A binder for dephospho-CoA kinase, the enzyme that completes coenzyme A synthesis, faces a chemically mixed site. Hydrophobic side chains lie among arginines and carboxylates, so covering nonpolar surface risks burying a charge without a partner. The binder here is a 63-residue miniprotein with two helices. Its structures are models, and every effect on binding is computed from them, not measured.

Target sequence: MTGSSTARPTNSGPASGPDAPQTLLVGLTGGIASGKSAVSARMAERGALVIDADVLSRYALQPGGAALAEVVEAFGESVLQPDGALDRAALGAVVFGDPKDRERLNRIVHPRVRQQARALRERAEPGSIIVEDIPLLVETGQSDRFDVVVVVRAPQKERIRRIVEDRDSTEADARARIEAQATDAQRVAAADVVLDNSGTLEELHDQVDDLMDRLLRPDRGGLAG

Starting binder: PSLEERIEEINFLYFFRLFVEEEEESSEDENDSEEEKKEKKKKRRELHRFMLKKLKEMLKELQ

Computed backbone of the complex, before any changes:
């Protein structure tokens, strides 16, 4: 009964050939202060290849790098901290209100991020788990790109507390940040798996470990509902 | 604009908003007076609110 006549995909290139074990592409998301970074770190410890465009962007713009030099040439030395590192808030202030400046910056940074992400994927063993860490995954409609969408959720009171305590922010500012993103209901509706960060870090890690065990099995466990 | 182009622009906003949210603001100026520290925090909060407003507008356009 195992399918035989449809088992022959053809003409695929070497990088994505049908004869190679398929990598499992996981989309990881969650609201601000949900604990998503702890989840991604634990998934990496358990063997997932984590691709985080924010991390790759920081690497591309590191001091002494060609991309940072291009940014300074385009936008001026005012976007640098005194030690020569990028002042991301200053750069944001310069480009945020002007679509042409944002496009110019994106043209410097995005190709390097794509190149680094591609290099990471090429190092992945066949059949491995690749995790893309995307905070705005649901808001930007990217769920269809992934085999599995994982959502990290924490109680709103805890998220507000973390934002206020960790960022020297007001409760009003914390609520505004939360409201700028999708609701928990919207994220859960898009999720195949929901991880609950309402307890200890060890409890969250246990959920991540259980998830990784399921993702490494041929049937990948049940679907999120 | 294509879906991919709109997503790329949103990723740009995400890059700057999340960096601001995770970096410690006080690490750069130990010499500042209390008034200077207060003024810098106010400016960073104003920028962040402006960026959140723009993010919401761009996300609304995706809908």

## Mutant 1: F19D+E21G

In the first helix, binder F19 rests against target D54, R58 and R88, and binder E21 against target R167 and R177. Predicted binding for F19D+E21G seems weaker than for the starting design, which is retained. No reliable pose emerges. Losing an aromatic ring and introducing a helix-loosening glycine could each contribute.

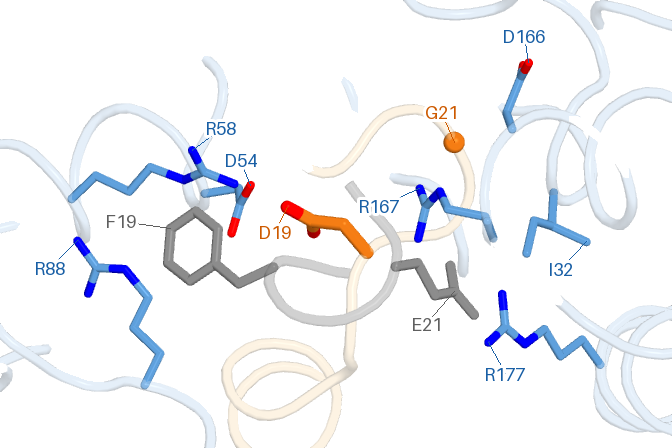
F19D+E21G is overlaid on the earlier pose near target D54, R58, R88, R167 and R177, with old side chains gray, new ones orange and target residues blue. Dashes in these pictures mark polar contacts in a single prediction; the text counts only contacts that most of the models share.

## Mutant 2: E9S+V20I

Binder E9 forms a salt bridge with target R102, while binder V20 touches target A89. Consider E9S+V20I, which tends to worsen predicted binding and is set aside. The placement is again uncertain. Serine cannot replace the ion pair, but the two mutations are not separated here.

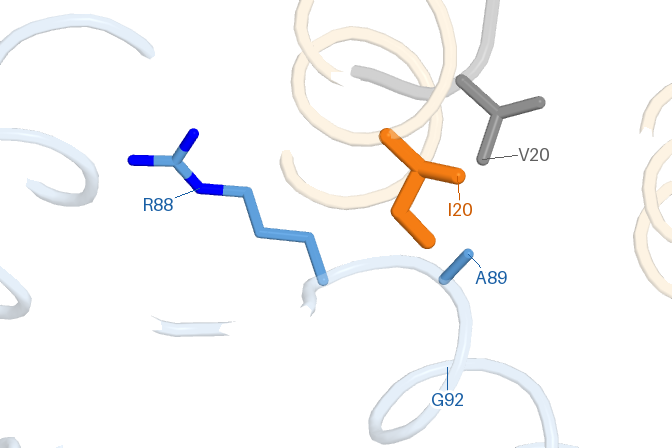
V20I is shown with target R88, A89 and G92.

## Mutant 3: E23Q+K54A

Binder E23 grazes target R88, and K54, in the second helix, lies against target F96. For E23Q+K54A, the computed strength of binding grows greatly, making this the best design so far. Q23 hydrogen-bonds to the backbone of target L86 and R88, while A54 keeps the F96 contact. An amide can donate hydrogen bonds where a carboxylate cannot, and alanine removes a charge beside an aromatic ring. Either may explain the gain.

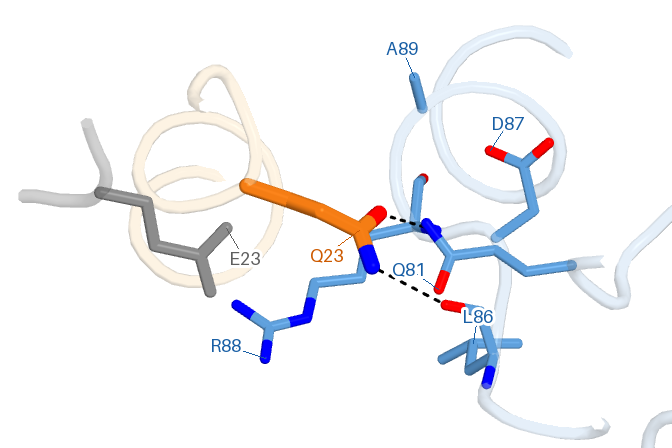
E23Q is shown near target L86, D87 and R88, with the old binder overlaid on the new pose.

## Mutant 4: R17S

Binder R17 sits close to another positive charge, target R177. The R17S change increases predicted affinity and is carried forward. Serine only brushes target F96, so relief of repulsion is the likelier cause. Nearby, binder F16 gains contact with target L86.

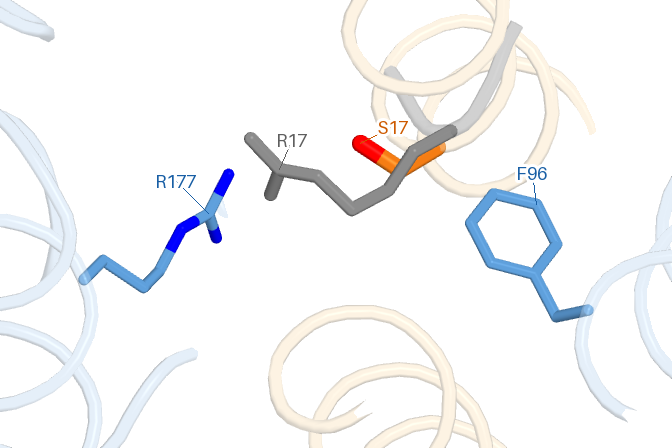
R17S is shown with target F96 and R177.

## Mutant 5: E8N+F16Q

Binder E8 hydrogen-bonds to target H110, and binder F16 nestles among target L86, R88, L91 and G92. E8N+F16Q is classified as strongly affinity-reducing in the prediction, and is dropped. N8 preserves the hydrogen bond, whereas Q16 loses both leucines. This points to, without proving, a cost for placing a polar amide in a hydrophobic pocket.

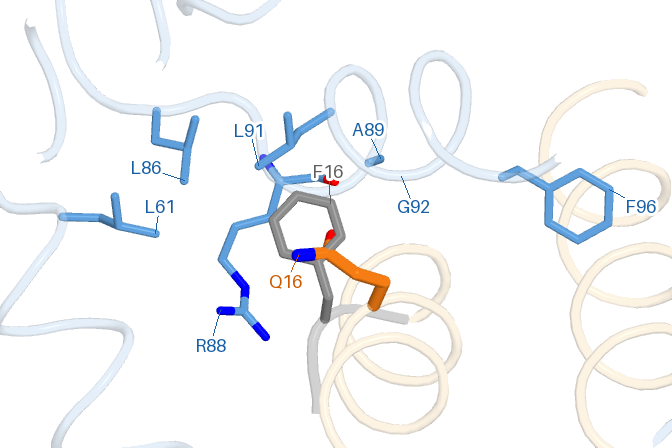
F16Q is shown with target L86, R88, L91 and G92.

## Mutant 6: E9Q+V20K

Binder E9 now meets target R102, E103 and N106, and binder V20 lies on target R88 and A89. Modelled binding for E9Q+V20K seems far weaker than for the best design so far. Q9 keeps only N106. K20 pairs with target D54 but also approaches the positive target R58. Lost packing and repulsion probably outweigh the new salt bridge.

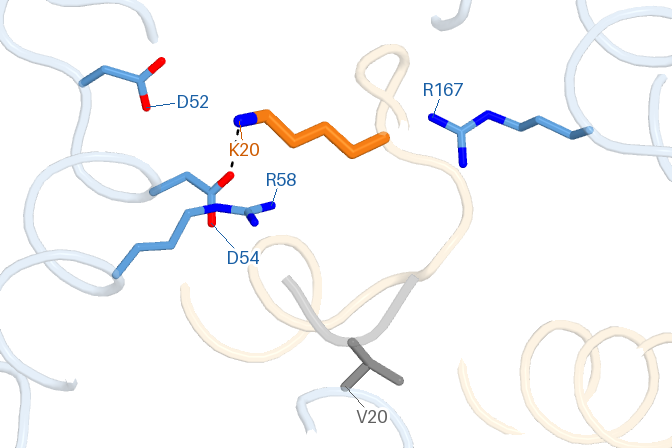
V20K is shown near target D54, R58 and R167, with the old binder overlaid on the new pose.

## Mutant 7: L13A

Binder L13 touches target F96 and R102. Consider L13A, which tends to leave predicted binding alone and is not adopted. Alanine still reaches F96, suggesting that the rest of the leucine adds little.

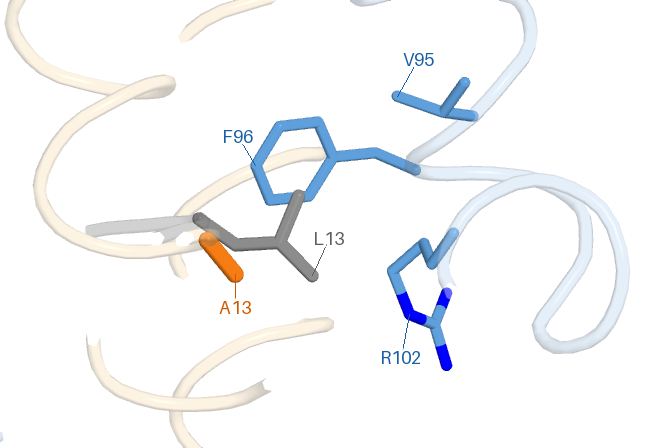
L13A is shown with target V95, F96 and R102.

## Mutant 8: E22D

Binder E22 makes salt bridges to target R58 and R88. For E22D, the computed strength of binding persists, and glutamate stays. The shorter aspartate pairs with R58 alone, which apparently suffices.

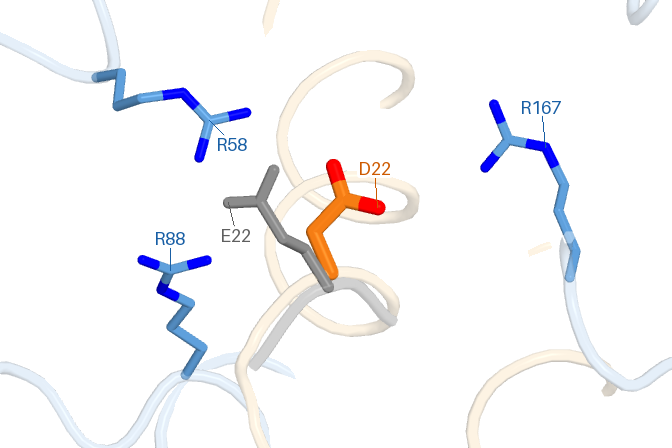
E22D is shown with target R58, R88 and R167.

## Mutant 9: N11E+F19D

Binder N11 skims several target residues, including Q142, while binder F19 leans on target R58, L61 and R88. The N11E+F19D change decreases predicted affinity and is discarded. E11 hydrogen-bonds to Q142, and D19 pairs with both arginines but loses L61. Both mutants containing F19D lose ground, hinting that ion pairs substitute poorly for the ring, although neither isolates it.

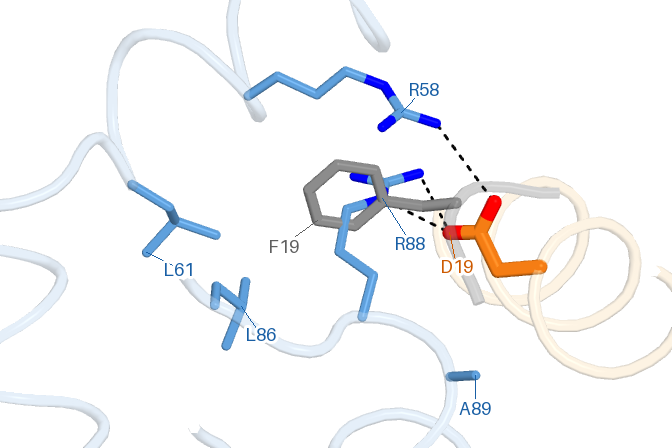
F19D is shown with target R58, L61 and R88.

## Mutant 10: Y14M+L62Q

Binder Y14 covers target P135 and L136 and hydrogen-bonds to target Q181; binder L62 rests on target T140. The prediction classes Y14M+L62Q as strongly affinity-reducing, so it is dropped. The model finds no dependable pose. Methionine lacks the ring and hydroxyl, and glutamine makes a nonpolar contact polar, so either could be responsible.

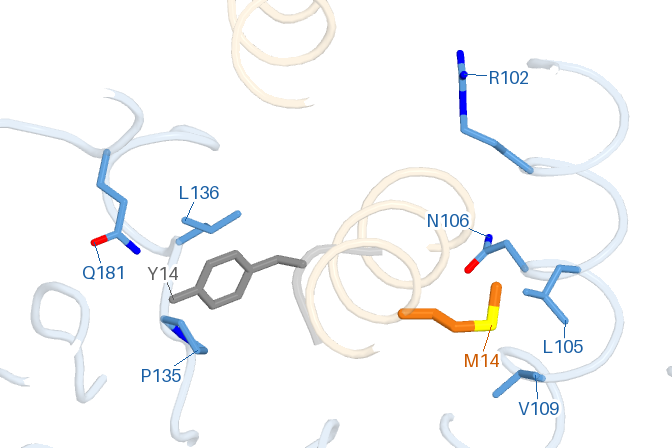
Y14M is overlaid on the earlier pose near target P135, L136 and Q181.

## Mutant 11: E24M+L47M

Binder E24 hardly reaches target A89, while binder L47 contacts target A89 and A93. Predicted binding for E24M+L47M seems stronger than for the best design so far, which it replaces. M24 settles onto A89, M47 keeps both alanines, and binder F16 and S17 now lie against target F96. Flexible, nonpolar methionines plausibly suit this alanine surface, though their separate shares are unknown.

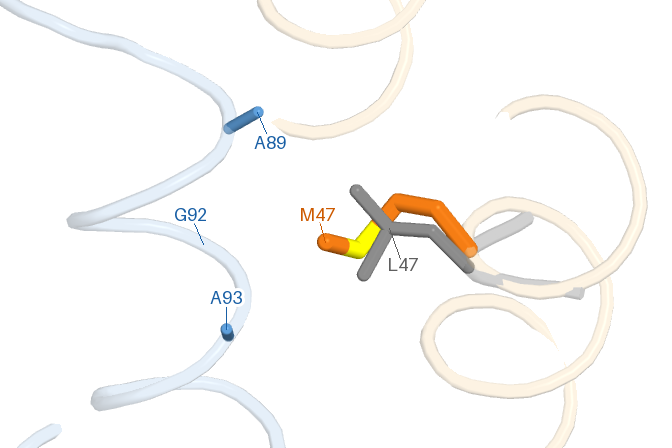
L47M is shown with target A89, G92 and A93.

## Mutant 12: F15N+E25R

Binder F15 touches target A53, D54 and P135, and binder E25 pairs with target R167. Consider F15N+E25R, which tends to leave modelled binding unchanged and is not kept. N15 retains only D54, and R25 lies against R167 despite their like charges. New contacts from binder R44 and R45 to target D168 and T170 may compensate.

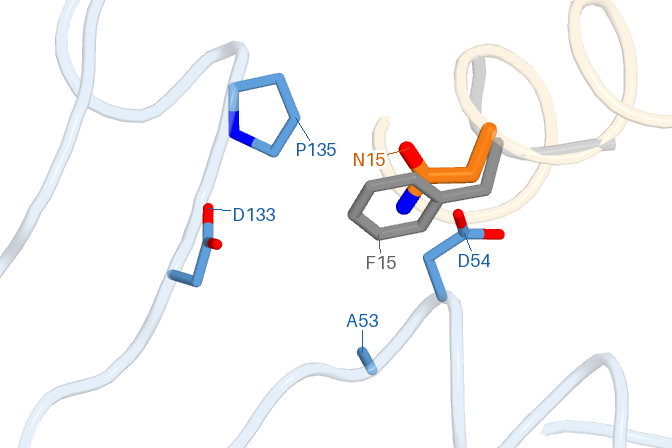
F15N is shown with target A53, D54 and P135.

## Mutant 13: L13A+E25R

Binder L13 again starts on target F96 and R102, with binder E25 paired to target R167. For L13A+E25R, predicted binding strength holds steady, and neither mutation is adopted. A13 keeps F96, and R25 again faces R167. Since L13A was neutral alone, the E25 salt bridge looks dispensable.

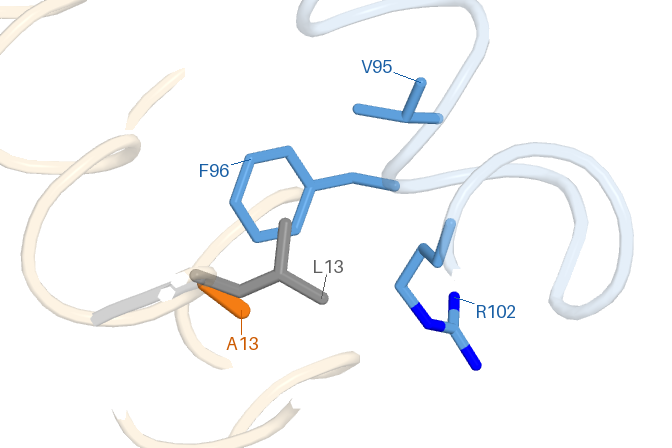
L13A is shown beside target F96 and R102.

## Mutant 14: F15N+V20I

Binder F15 spans target A53, D54 and P135, and binder V20 meets target R88 and A89. The F15N+V20I change does not appreciably alter predicted affinity, so the best design so far stands. N15 again keeps only D54, while I20 adds target F96 as binder F16 and S17 lose it. Isoleucine seems tolerated, which casts suspicion on E9S in mutant 2, although the background differs.

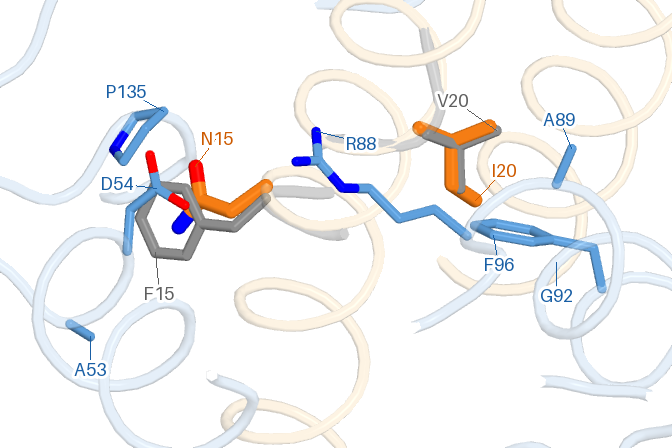
F15N+V20I is shown with target A53, D54, R88, A89, F96 and P135.

## Mutant 15: M58Y+L59W

Binder M58 lies on target R102, and binder L59 has only glancing contact with target E139, T140 and A180. M58Y+L59W is computed to be affinity-reducing and is set aside. W59 reaches target L136 and A180, but Y58 finds no lasting partner. The lost R102 contact, or a poor fit of the bulky rings, may outweigh the added packing.

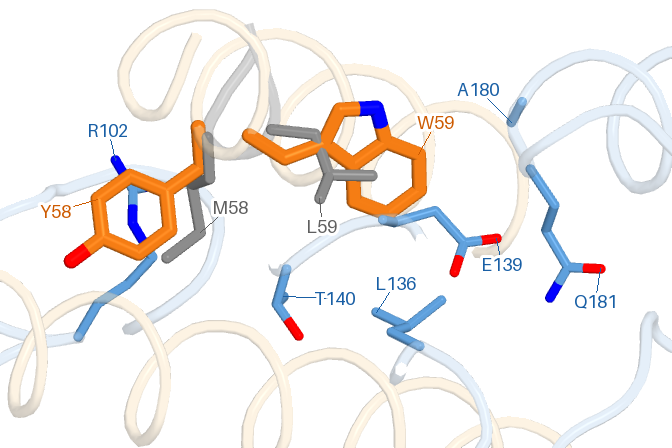
M58Y+L59W is shown with target R102, L136 and A180.

## Mutant 16: E8L+A54I

Binder E8 hydrogen-bonds to target H110 and pairs with target R114; binder A54 touches target F96. Predicted binding for E8L+A54I seems level with the best design so far, which is retained. L8 lies against H110 without the polar bonds, and I54 stays on F96. Unless the effects cancel, neither the charge at binder position 8 nor smallness at 54 is essential.

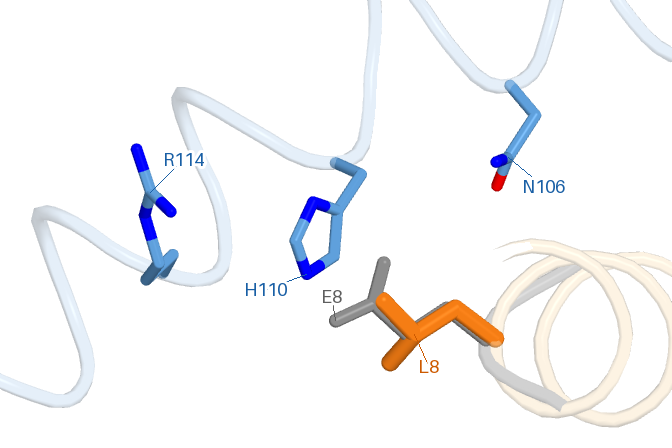
E8L is shown with target N106, H110 and R114.

## Mutant 17: L62K

Binder L62, near the end of the second helix, rests on target T140. Consider L62K, which worsens predicted binding sharply and is rejected. No credible pose remains, even though target E139 offers a nearby opposite charge. The leucine probably secures a nonpolar contact or the pairing of the binder's helices, so L62Q could also account for mutant 10.

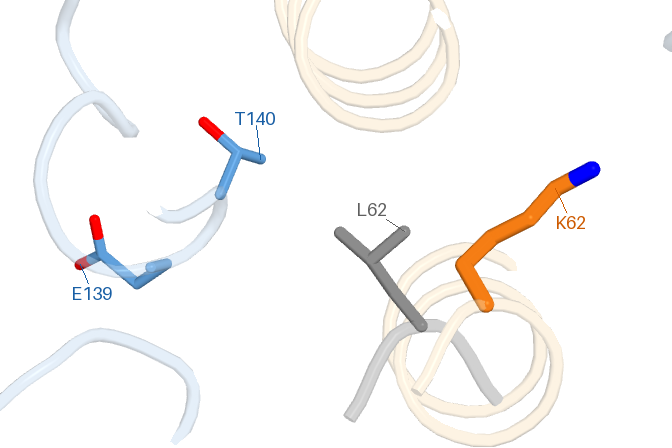
L62K is overlaid on the earlier pose near target E139 and T140.

## What the target favors

The best design overall is mutant 11, which carries R17S+E23Q+E24M+L47M+K54A. It has a confidently modelled interface and is predicted to bind far better than the start.

Final binder: PSLEERIEEINFLYFFSLFVEEQMESSEDENDSEEEKKEKKKKRREMHRFMLKALKEMLKELQ

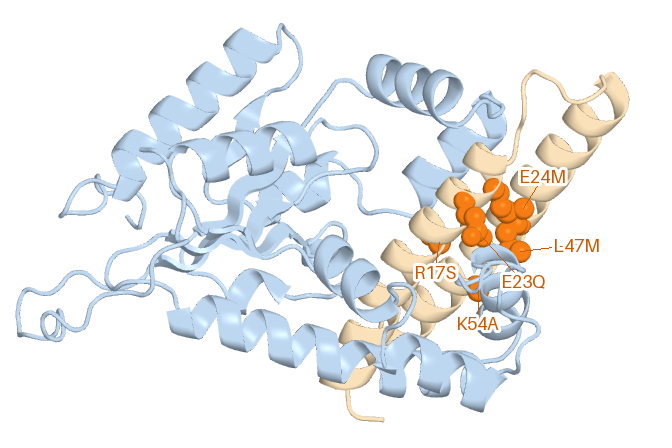
The whole final complex is shown with the target pale blue, the binder pale orange and side chains that differ from the start as orange spheres.

The predictions favor a hydrophobic center with well-placed polar groups around it. Binder F16 sits among target L61, L86, L91 and F96, with binder F12, F50 and M51 extending the nonpolar face. Aromatic rings appear preferable at binder positions 14, 16 and 19, though the evidence comes from paired mutations. The case for leucine at binder position 62, against target T140, is more direct.

Around target L86 to A93, the models favor a hydrogen-bonding amide at binder position 23, valine or isoleucine at 20, and methionines at 24 and 47. They also favor a small, uncharged residue at binder position 17, a nonpolar one at 54, and probably glutamate at 9. Binder positions 8, 13, 15, 22 and 25 tolerate the replacements tried, at least in some combinations.

The predictions argue against arginine at binder position 17, near target R177, against lysine at 20 or 62, and against large rings together at 58 and 59. Above all, they disfavor trading established hydrophobic packing at 16, 19, 20 or 62 for polar groups, even where a salt bridge is on offer.